The target was an Abi family protein from Bacteroidota, possibly a single domain of it.

Target sequence: MVTEDIKLILKNLIKSGILPKTMSTRKVVEYLNSKEYHRAKLYLPEFKELLGRRRIGADKNFEFDTLKVIEFEMELQGTISFPVN

Starting nanobody, numbered sequentially along the chain: QVQLQESGGGLVQAGGSLRLSCAASGRTSGRIVMGWFRQAPGKEREFVAAVDLSDGSTYYADSVKGRFTISRDNAKNTVFLQMNSLKPEDTAVYYCAGEVEDEDDPDGYDTFYWGKGTQVTVSS

The two are predicted to dock like this:
Amino acid sequence: MVTEDIKLILKNLIKSGILPKTMSTRKVVEYLNSKEYHRAKLYLPEFKELLGRRRIGADKNFEFDTLKVIEFEMELQGTISFPVN
Amino acid sequence: QVQLQESGGGLVQAGGSLRLSCAASGRTSGRIVMGWFRQAPGKEREFVAAVDLSDGSTYYADSVKGRFTISRDNAKNTVFLQMNSLKPEDTAVYYCAGEVEDEDDPDGYDTFYWGKGTQVTVSS
């Protein structure tokens, strides 16, 4: 779904500072804008690798990789099922 | 500030049960999530179970579904983890965790609090 060309564009936007490198849980919930993806659910183990979740130092807060969050959101919305026969 | 205190850990034989408690003290408003994580030696801290305090929805790691149950008291100051059918691989330090709203954080972070942990050891 998300092509390598799109990933490269997103990586360049992060490198240039147009997109933030990481997002807080609150920002992820706002970005996904979905009642299905709310605070407690985002702490499930499958979202660690899928969204790049990690703990922040001694503060023990969580952050998520912006690139992975955007890729996840695009896969949720971006699949147009054309008949493939 | 929020302080989290776990209790109920200990040594138990495989197949046994334990009930962990986590008492929260301090600020009571703005709590979003309460739950449990665990960490075995040499491994990363992993999610076990949580309750979303807004609607009471519960979530479990696949490794504990059907064996562990998270619950809370009516005052919402205490969260429990009922652990049944314990296995040696459940051996870990169990940490209570809580997320509390911080509307003033300029970067959009809420505050995540952790307990000191309680040891659970399951012997074969």

All structures and changes in binding described here came from prediction, not measurement.

Round 1 made the binder edits Y59->H/D102->Y/D107->S/T111->I, and the predicted effect was negative. In the starting design, Y59 of CDR2 hydrogen-bonded to the target's H38 and lay against A40, K41 and L44. The smaller histidine may have covered that patch less well, but the variant could not be placed reliably on the target. The starting design remained the parent sequence.

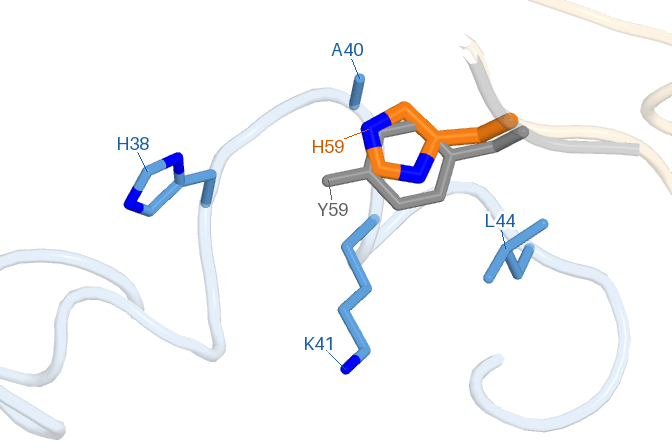
Y59->H beside target H38, A40, K41 and L44, with the old side chain gray, the new one orange and target residues blue. Here and below, any dashes link polar atoms that lie close in one sampled model; the text follows the consensus of the predictions, so the two can differ.

Round 2 introduced I32->L/F112->W, with a positive predicted effect. L32 in CDR1 rested against target R39, as isoleucine had. In CDR3, W112 kept phenylalanine's contacts with target Y43 and F62 and added a hydrogen bond to Y43. Tryptophan offers both a broad ring and an NH donor, which plausibly suited this aromatic patch, though neither edit was tested alone. Both entered the parent sequence.

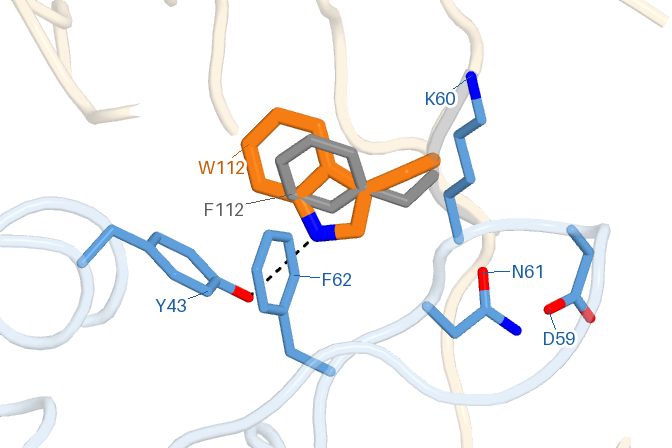
F112->W near target Y43, N61 and F62.

For S29->D/E99->V/P106->D/W112->D in round 3, the predicted effect was strongly negative. The binder's E99, in CDR3, had formed a salt bridge with target R39 and a hydrogen bond with Y43, and valine can make neither. Aspartate at 112 also replaced a large ring with a small charge. No dependable binding pose emerged, and the edits were dropped.

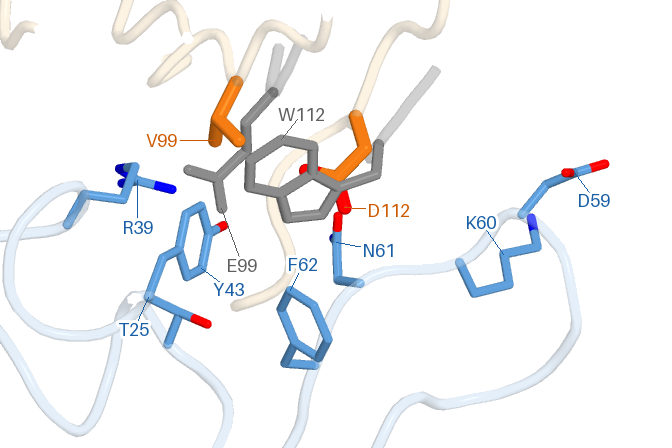
W112->D and E99->V near target R39, Y43 and F62.

Round 4 tried S29->D/R31->L/L32->I/E101->R, and its predicted effect was negative. Binder positions 29 and 31 made no lasting target contact before or after, and I32 still met R39. The new R101 in CDR3 put a positive charge near target R26 and R39, while the binder's D52 lost a hydrogen bond to the backbone of target A40. These observations did not single out a cause, and the parent sequence stood.

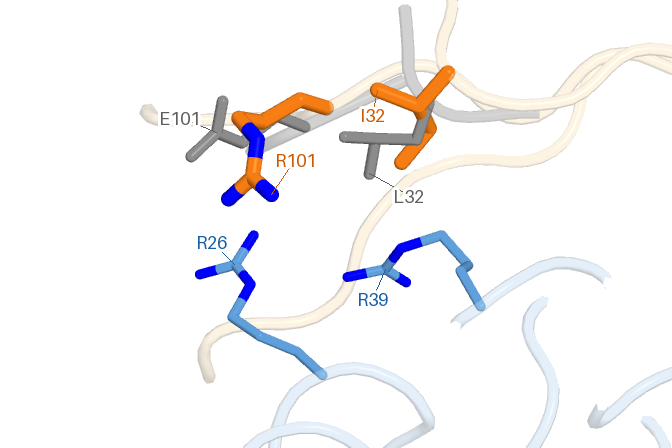
E101->R and L32->I with target R26 and R39.

In round 5, V33->W/D52->F/E99->R/W112->H had a large negative predicted effect. The binder's V33 and D52 had sat against target A40, where bulky rings might not fit. Arginine at 99 also swapped R39's salt-bridge partner for a like charge. The complex could not be modelled with confidence.

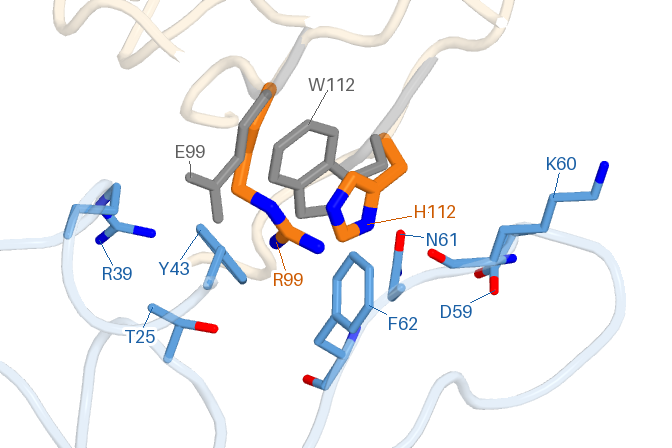
W112->H and E99->R, laid onto the parent's pose, near target R39, Y43 and F62.

The CDR1 pair L32->E/V33->I followed in round 6, and the predicted effect was negative. Glutamate might seem a natural partner for target R39, yet E32 lost the contact that leucine had made. I33 still touched R39 and A40, but binder D52 lost its hold on A40 and framework F47 no longer met target P45. New contacts elsewhere apparently did not compensate.

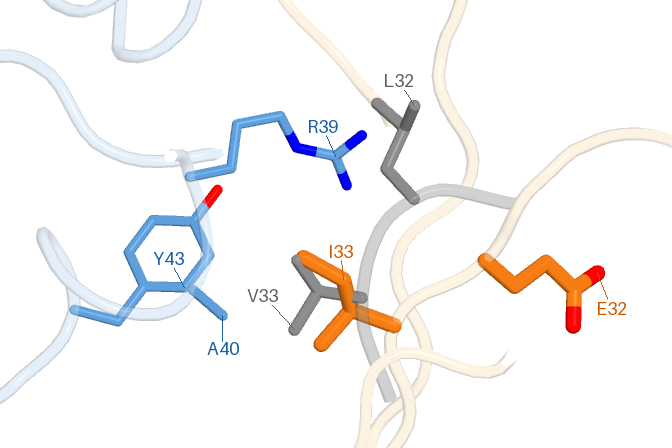
V33->I and L32->E beside target R39, A40 and Y43.

Round 7 combined R31->I/L32->I/T111->D/W112->S, for a sharply negative predicted effect. The binder's R31 had lain outside the interface, and T111 had only grazed target N61. The likeliest cost was at 112, where serine was too small to cover target Y43 and F62, although the pose was too uncertain to confirm this.

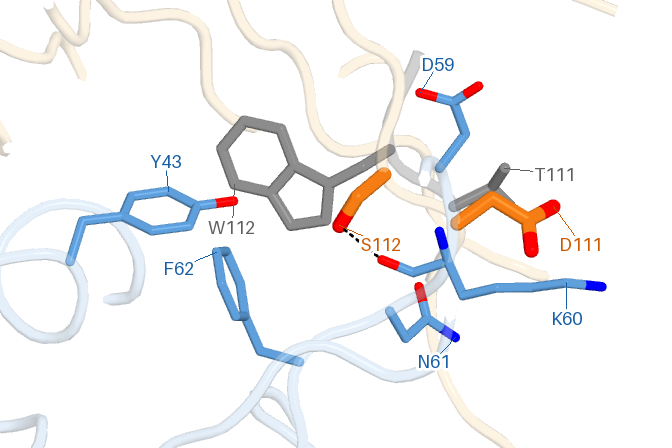
W112->S and T111->D near target Y43, N61 and F62.

With D52->G/S54->Q/E99->K/W112->F in round 8, the predicted effect was again strongly negative. Glycine removed the CDR2 side chain that had met target H38 and A40, and lysine reversed the charge facing R39. Phenylalanine at 112 had supported a pose in the starting design, so it seemed unlikely by itself to explain why none was established here.

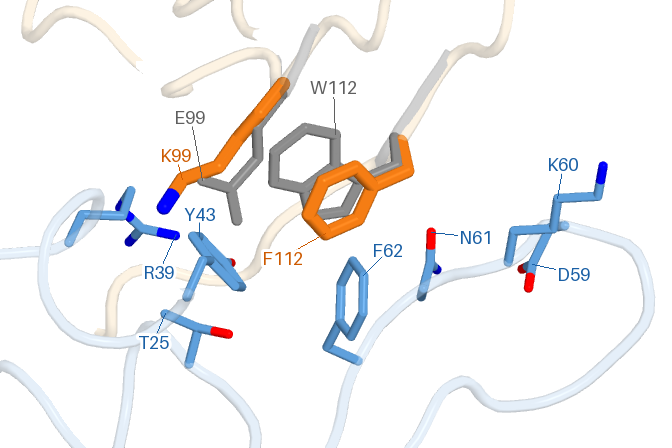
W112->F and E99->K, laid onto the parent's pose, near target R39, Y43 and F62.

Round 9 tested L32->W/V33->F/E99->S/D110->E, and the predicted effect was markedly negative. In CDR3, D110 had formed salt bridges with target R26 and R39. Glutamate kept the charge but lengthened its reach, while S99 lost its charge and CDR1 gained bulk. Every edit thus altered a neighbor of R39, and without a reliable pose their contributions could not be separated.

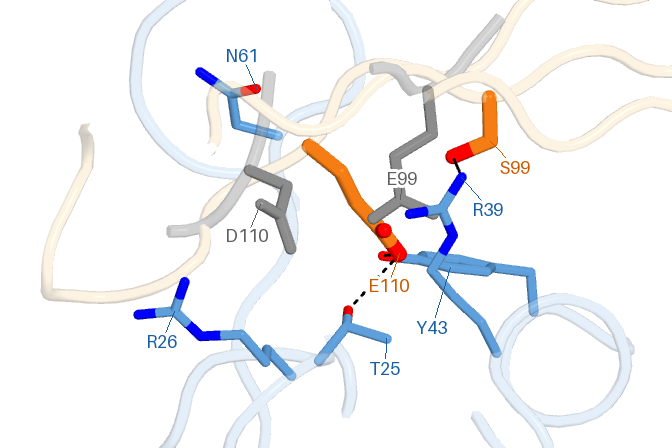
D110->E and E99->S near target R26, R39 and Y43.

Round 10 brought S54->L/E103->L/G108->W/D110->S, whose predicted effect was large and negative. The backbone of binder G108 had hydrogen-bonded to target S24 and R26. Glycine permits close approaches and backbone shapes that tryptophan may not, and serine at 110 could not form salt bridges. The variant's placement was uncertain.

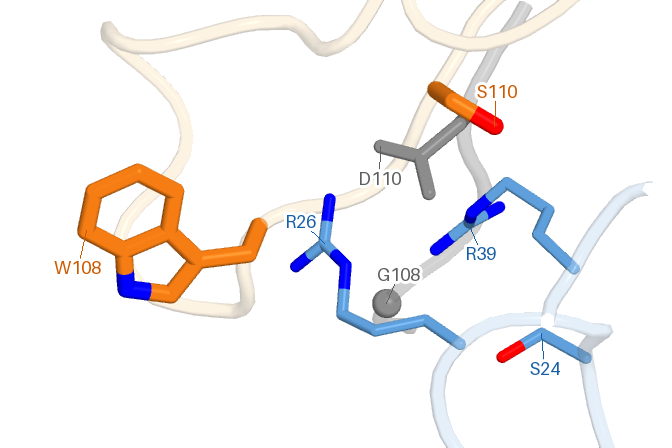
G108->W and D110->S, laid onto the parent's pose, near target S24, R26 and R39.

In round 11, L32->F/Y59->F/E99->N/W112->F gave a strongly negative predicted effect. Asparagine at binder position 99 could still form hydrogen bonds, but had no charge to pair with target R39. F112 gave up the ring NH available to Y43. Either loss may have mattered, but no trustworthy pose was found.

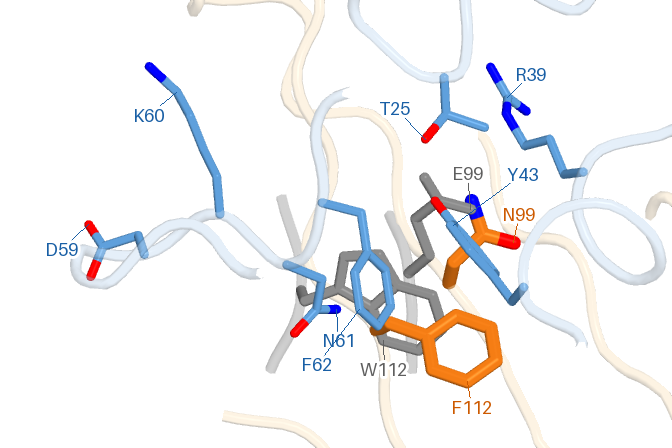
W112->F and E99->N near target R39, Y43 and F62.

Round 12 made S29->D/R31->I/E101->R/Y109->M, and the predicted effect was strongly positive. In CDR3, Y109 had touched target S24 and I56 and hydrogen-bonded to E63. M109 gave up that bond but lay against S24, I56 and N61, perhaps because a flexible, nonpolar chain fitted better than a rigid ring. Binder D55 gained a hydrogen bond to target H38, and framework W114 gained one to the backbone of K60.

D29 and I31 stayed off the interface, and R101 again sat near the like charges of target R26 and R39, so their contacts did not explain the gain. S29->D and E101->R had also appeared in round 4, which made M109 an attractive but unproven explanation. All four edits joined the parent sequence.

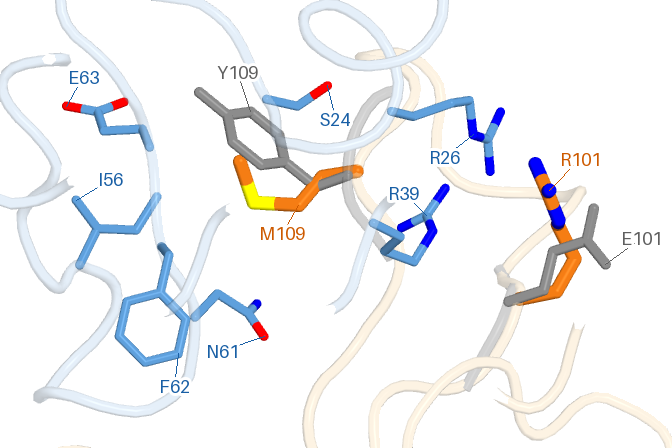
Y109->M and E101->R near target S24, R26, R39, I56 and N61.

For R101->A/M109->Y/T111->D/W112->S in round 13, the predicted effect was heavily negative. Besides restoring tyrosine at 109, these edits removed the binder's tryptophan from target Y43 and F62. As in round 7, a variant carrying D111 and S112 had no dependable pose.

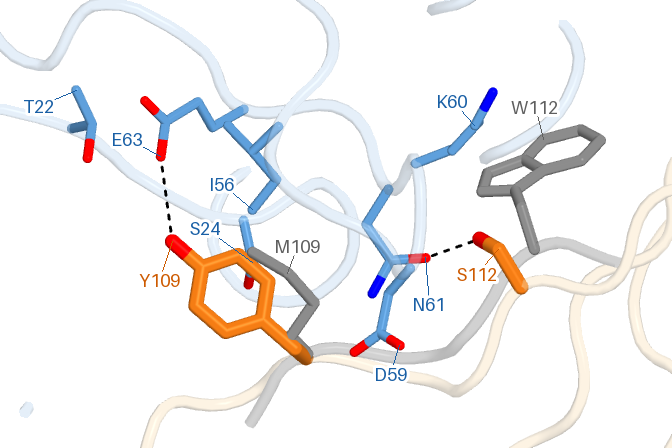
M109->Y and W112->S near target S24, I56, K60 and N61.

Round 14 applied L32->G/S54->Y/D55->Y/E103->Y, with a large negative predicted effect. Glycine left no side chain to meet target R39. In CDR2, tyrosines replaced the small residues beside target H38, including its hydrogen-bond partner D55, and may have crowded that site. The pose was too unreliable to tell.

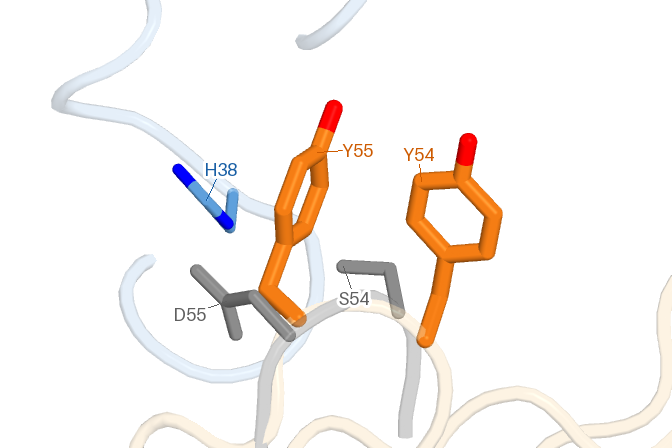
D55->Y and S54->Y beside target H38.

The pair G108->Q/W112->E in round 15 also had a strongly negative predicted effect. Glutamine added a side chain where the binder's backbone had approached target S24 and R26, and glutamate put a charge against Y43 and F62. Either could have accounted for the absence of a well-defined complex.

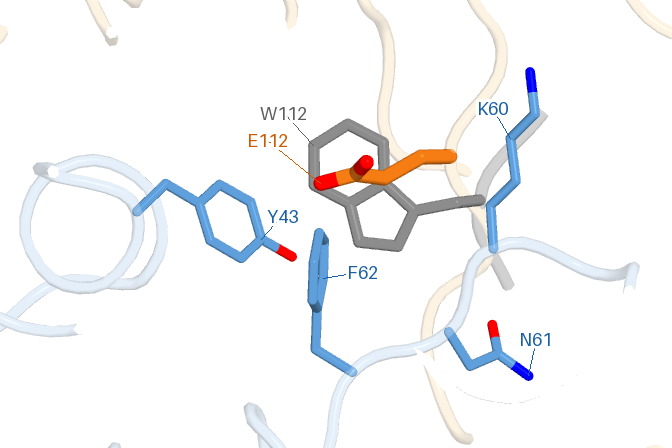
W112->E near target Y43, K60, N61 and F62.

Round 16 reversed two earlier edits with R101->E/M109->Y, and the predicted effect was strongly negative. Y109 touched the same target residues as methionine and regained its hydrogen bond to E63. E101 made no lasting contact, and binder W114 lost its bond to the K60 backbone. Removing a like charge and restoring a hydrogen bond looked favorable, so the local contacts explained the result poorly. Since D29 and I31 were retained, the gain in round 12 apparently depended on M109, R101 or both.

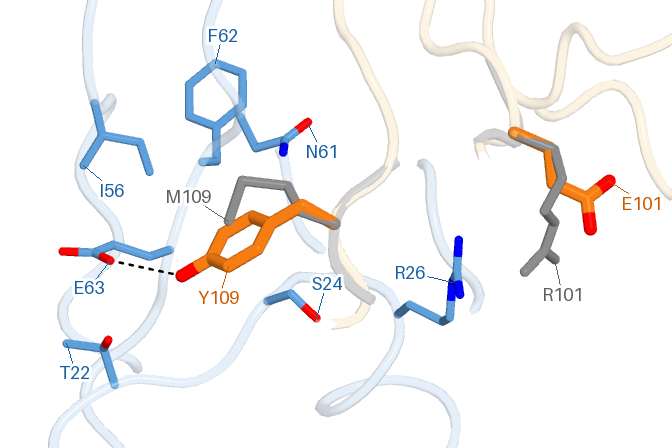
M109->Y and R101->E near target S24, R26, I56, N61 and E63.

In round 17, the predicted effect of E99->V/M109->Y was large and negative. Tyrosine at binder position 109 had been compatible with a pose in round 16, whereas this variant had no reliable one. That pointed toward the loss of E99's bonds to target R39 and Y43.

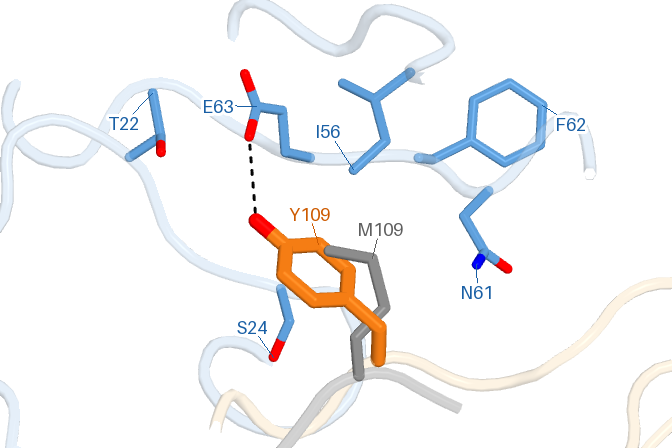
M109->Y near target S24, I56, N61 and E63.

Round 18 tried D55->E/R101->P/T111->L/W112->E, for a steeply negative predicted effect. Glutamate again displaced the binder's ring from target Y43 and F62, proline may have constrained CDR3, and E55 lengthened the partner of target H38. No pose was secure enough to distinguish these possibilities.

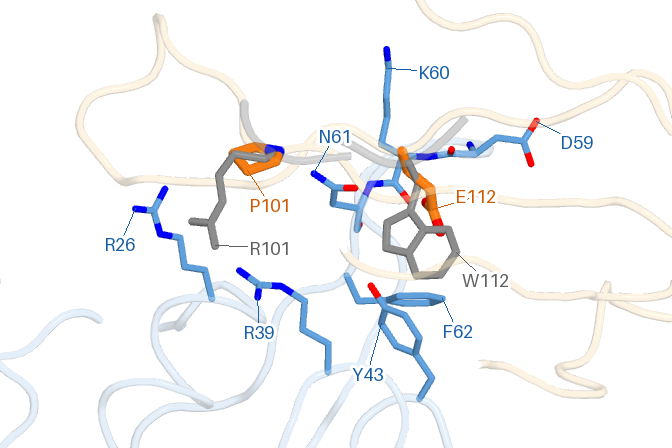
W112->E and R101->P near target R26, R39, Y43 and F62.

The best design was the parent sequence from round 12. It carried S29->D/R31->I/I32->L/E101->R/Y109->M/F112->W and was predicted, with a confidently modelled interface, to bind far better than the start.

Final sequence: QVQLQESGGGLVQAGGSLRLSCAASGRTDGILVMGWFRQAPGKEREFVAAVDLSDGSTYYADSVKGRFTISRDNAKNTVFLQMNSLKPEDTAVYYCAGEVRDEDDPDGMDTWYWGKGTQVTVSS

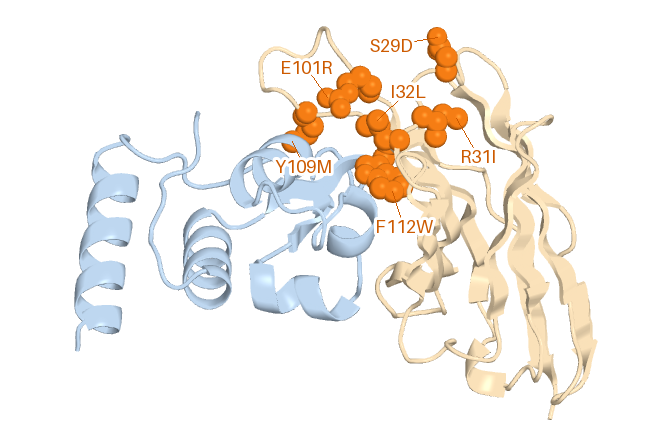
The final complex, with the target pale blue, the binder pale orange and side chains that differ from the start as orange spheres.

For this target, the predictions favored a CDR3 with acidic E99 and D110 facing the target's R39 and R26, glycine at 108 beside S24, and tryptophan at 112 against Y43 and F62. They favored methionine at 109, against target I56 and N61, together with R101, though the separate value of each was unresolved.

Around that core, the favored design kept modest hydrophobic side chains at binder positions 32 and 33 against target R39, aspartates at 52 and 55 along H38 to A40, and Y59 against A40, K41 and L44. The unedited framework contributed too: F37 and W114 met target F62, F47 covered Y43 to P45, and E44 paired with K48.

Although edits always came in groups, the predictions consistently disfavored variants that removed the acid at 99, put a small or charged residue at 112, added a side chain at 108, or brought bulky rings into positions 32, 33, 52, 54 or 55.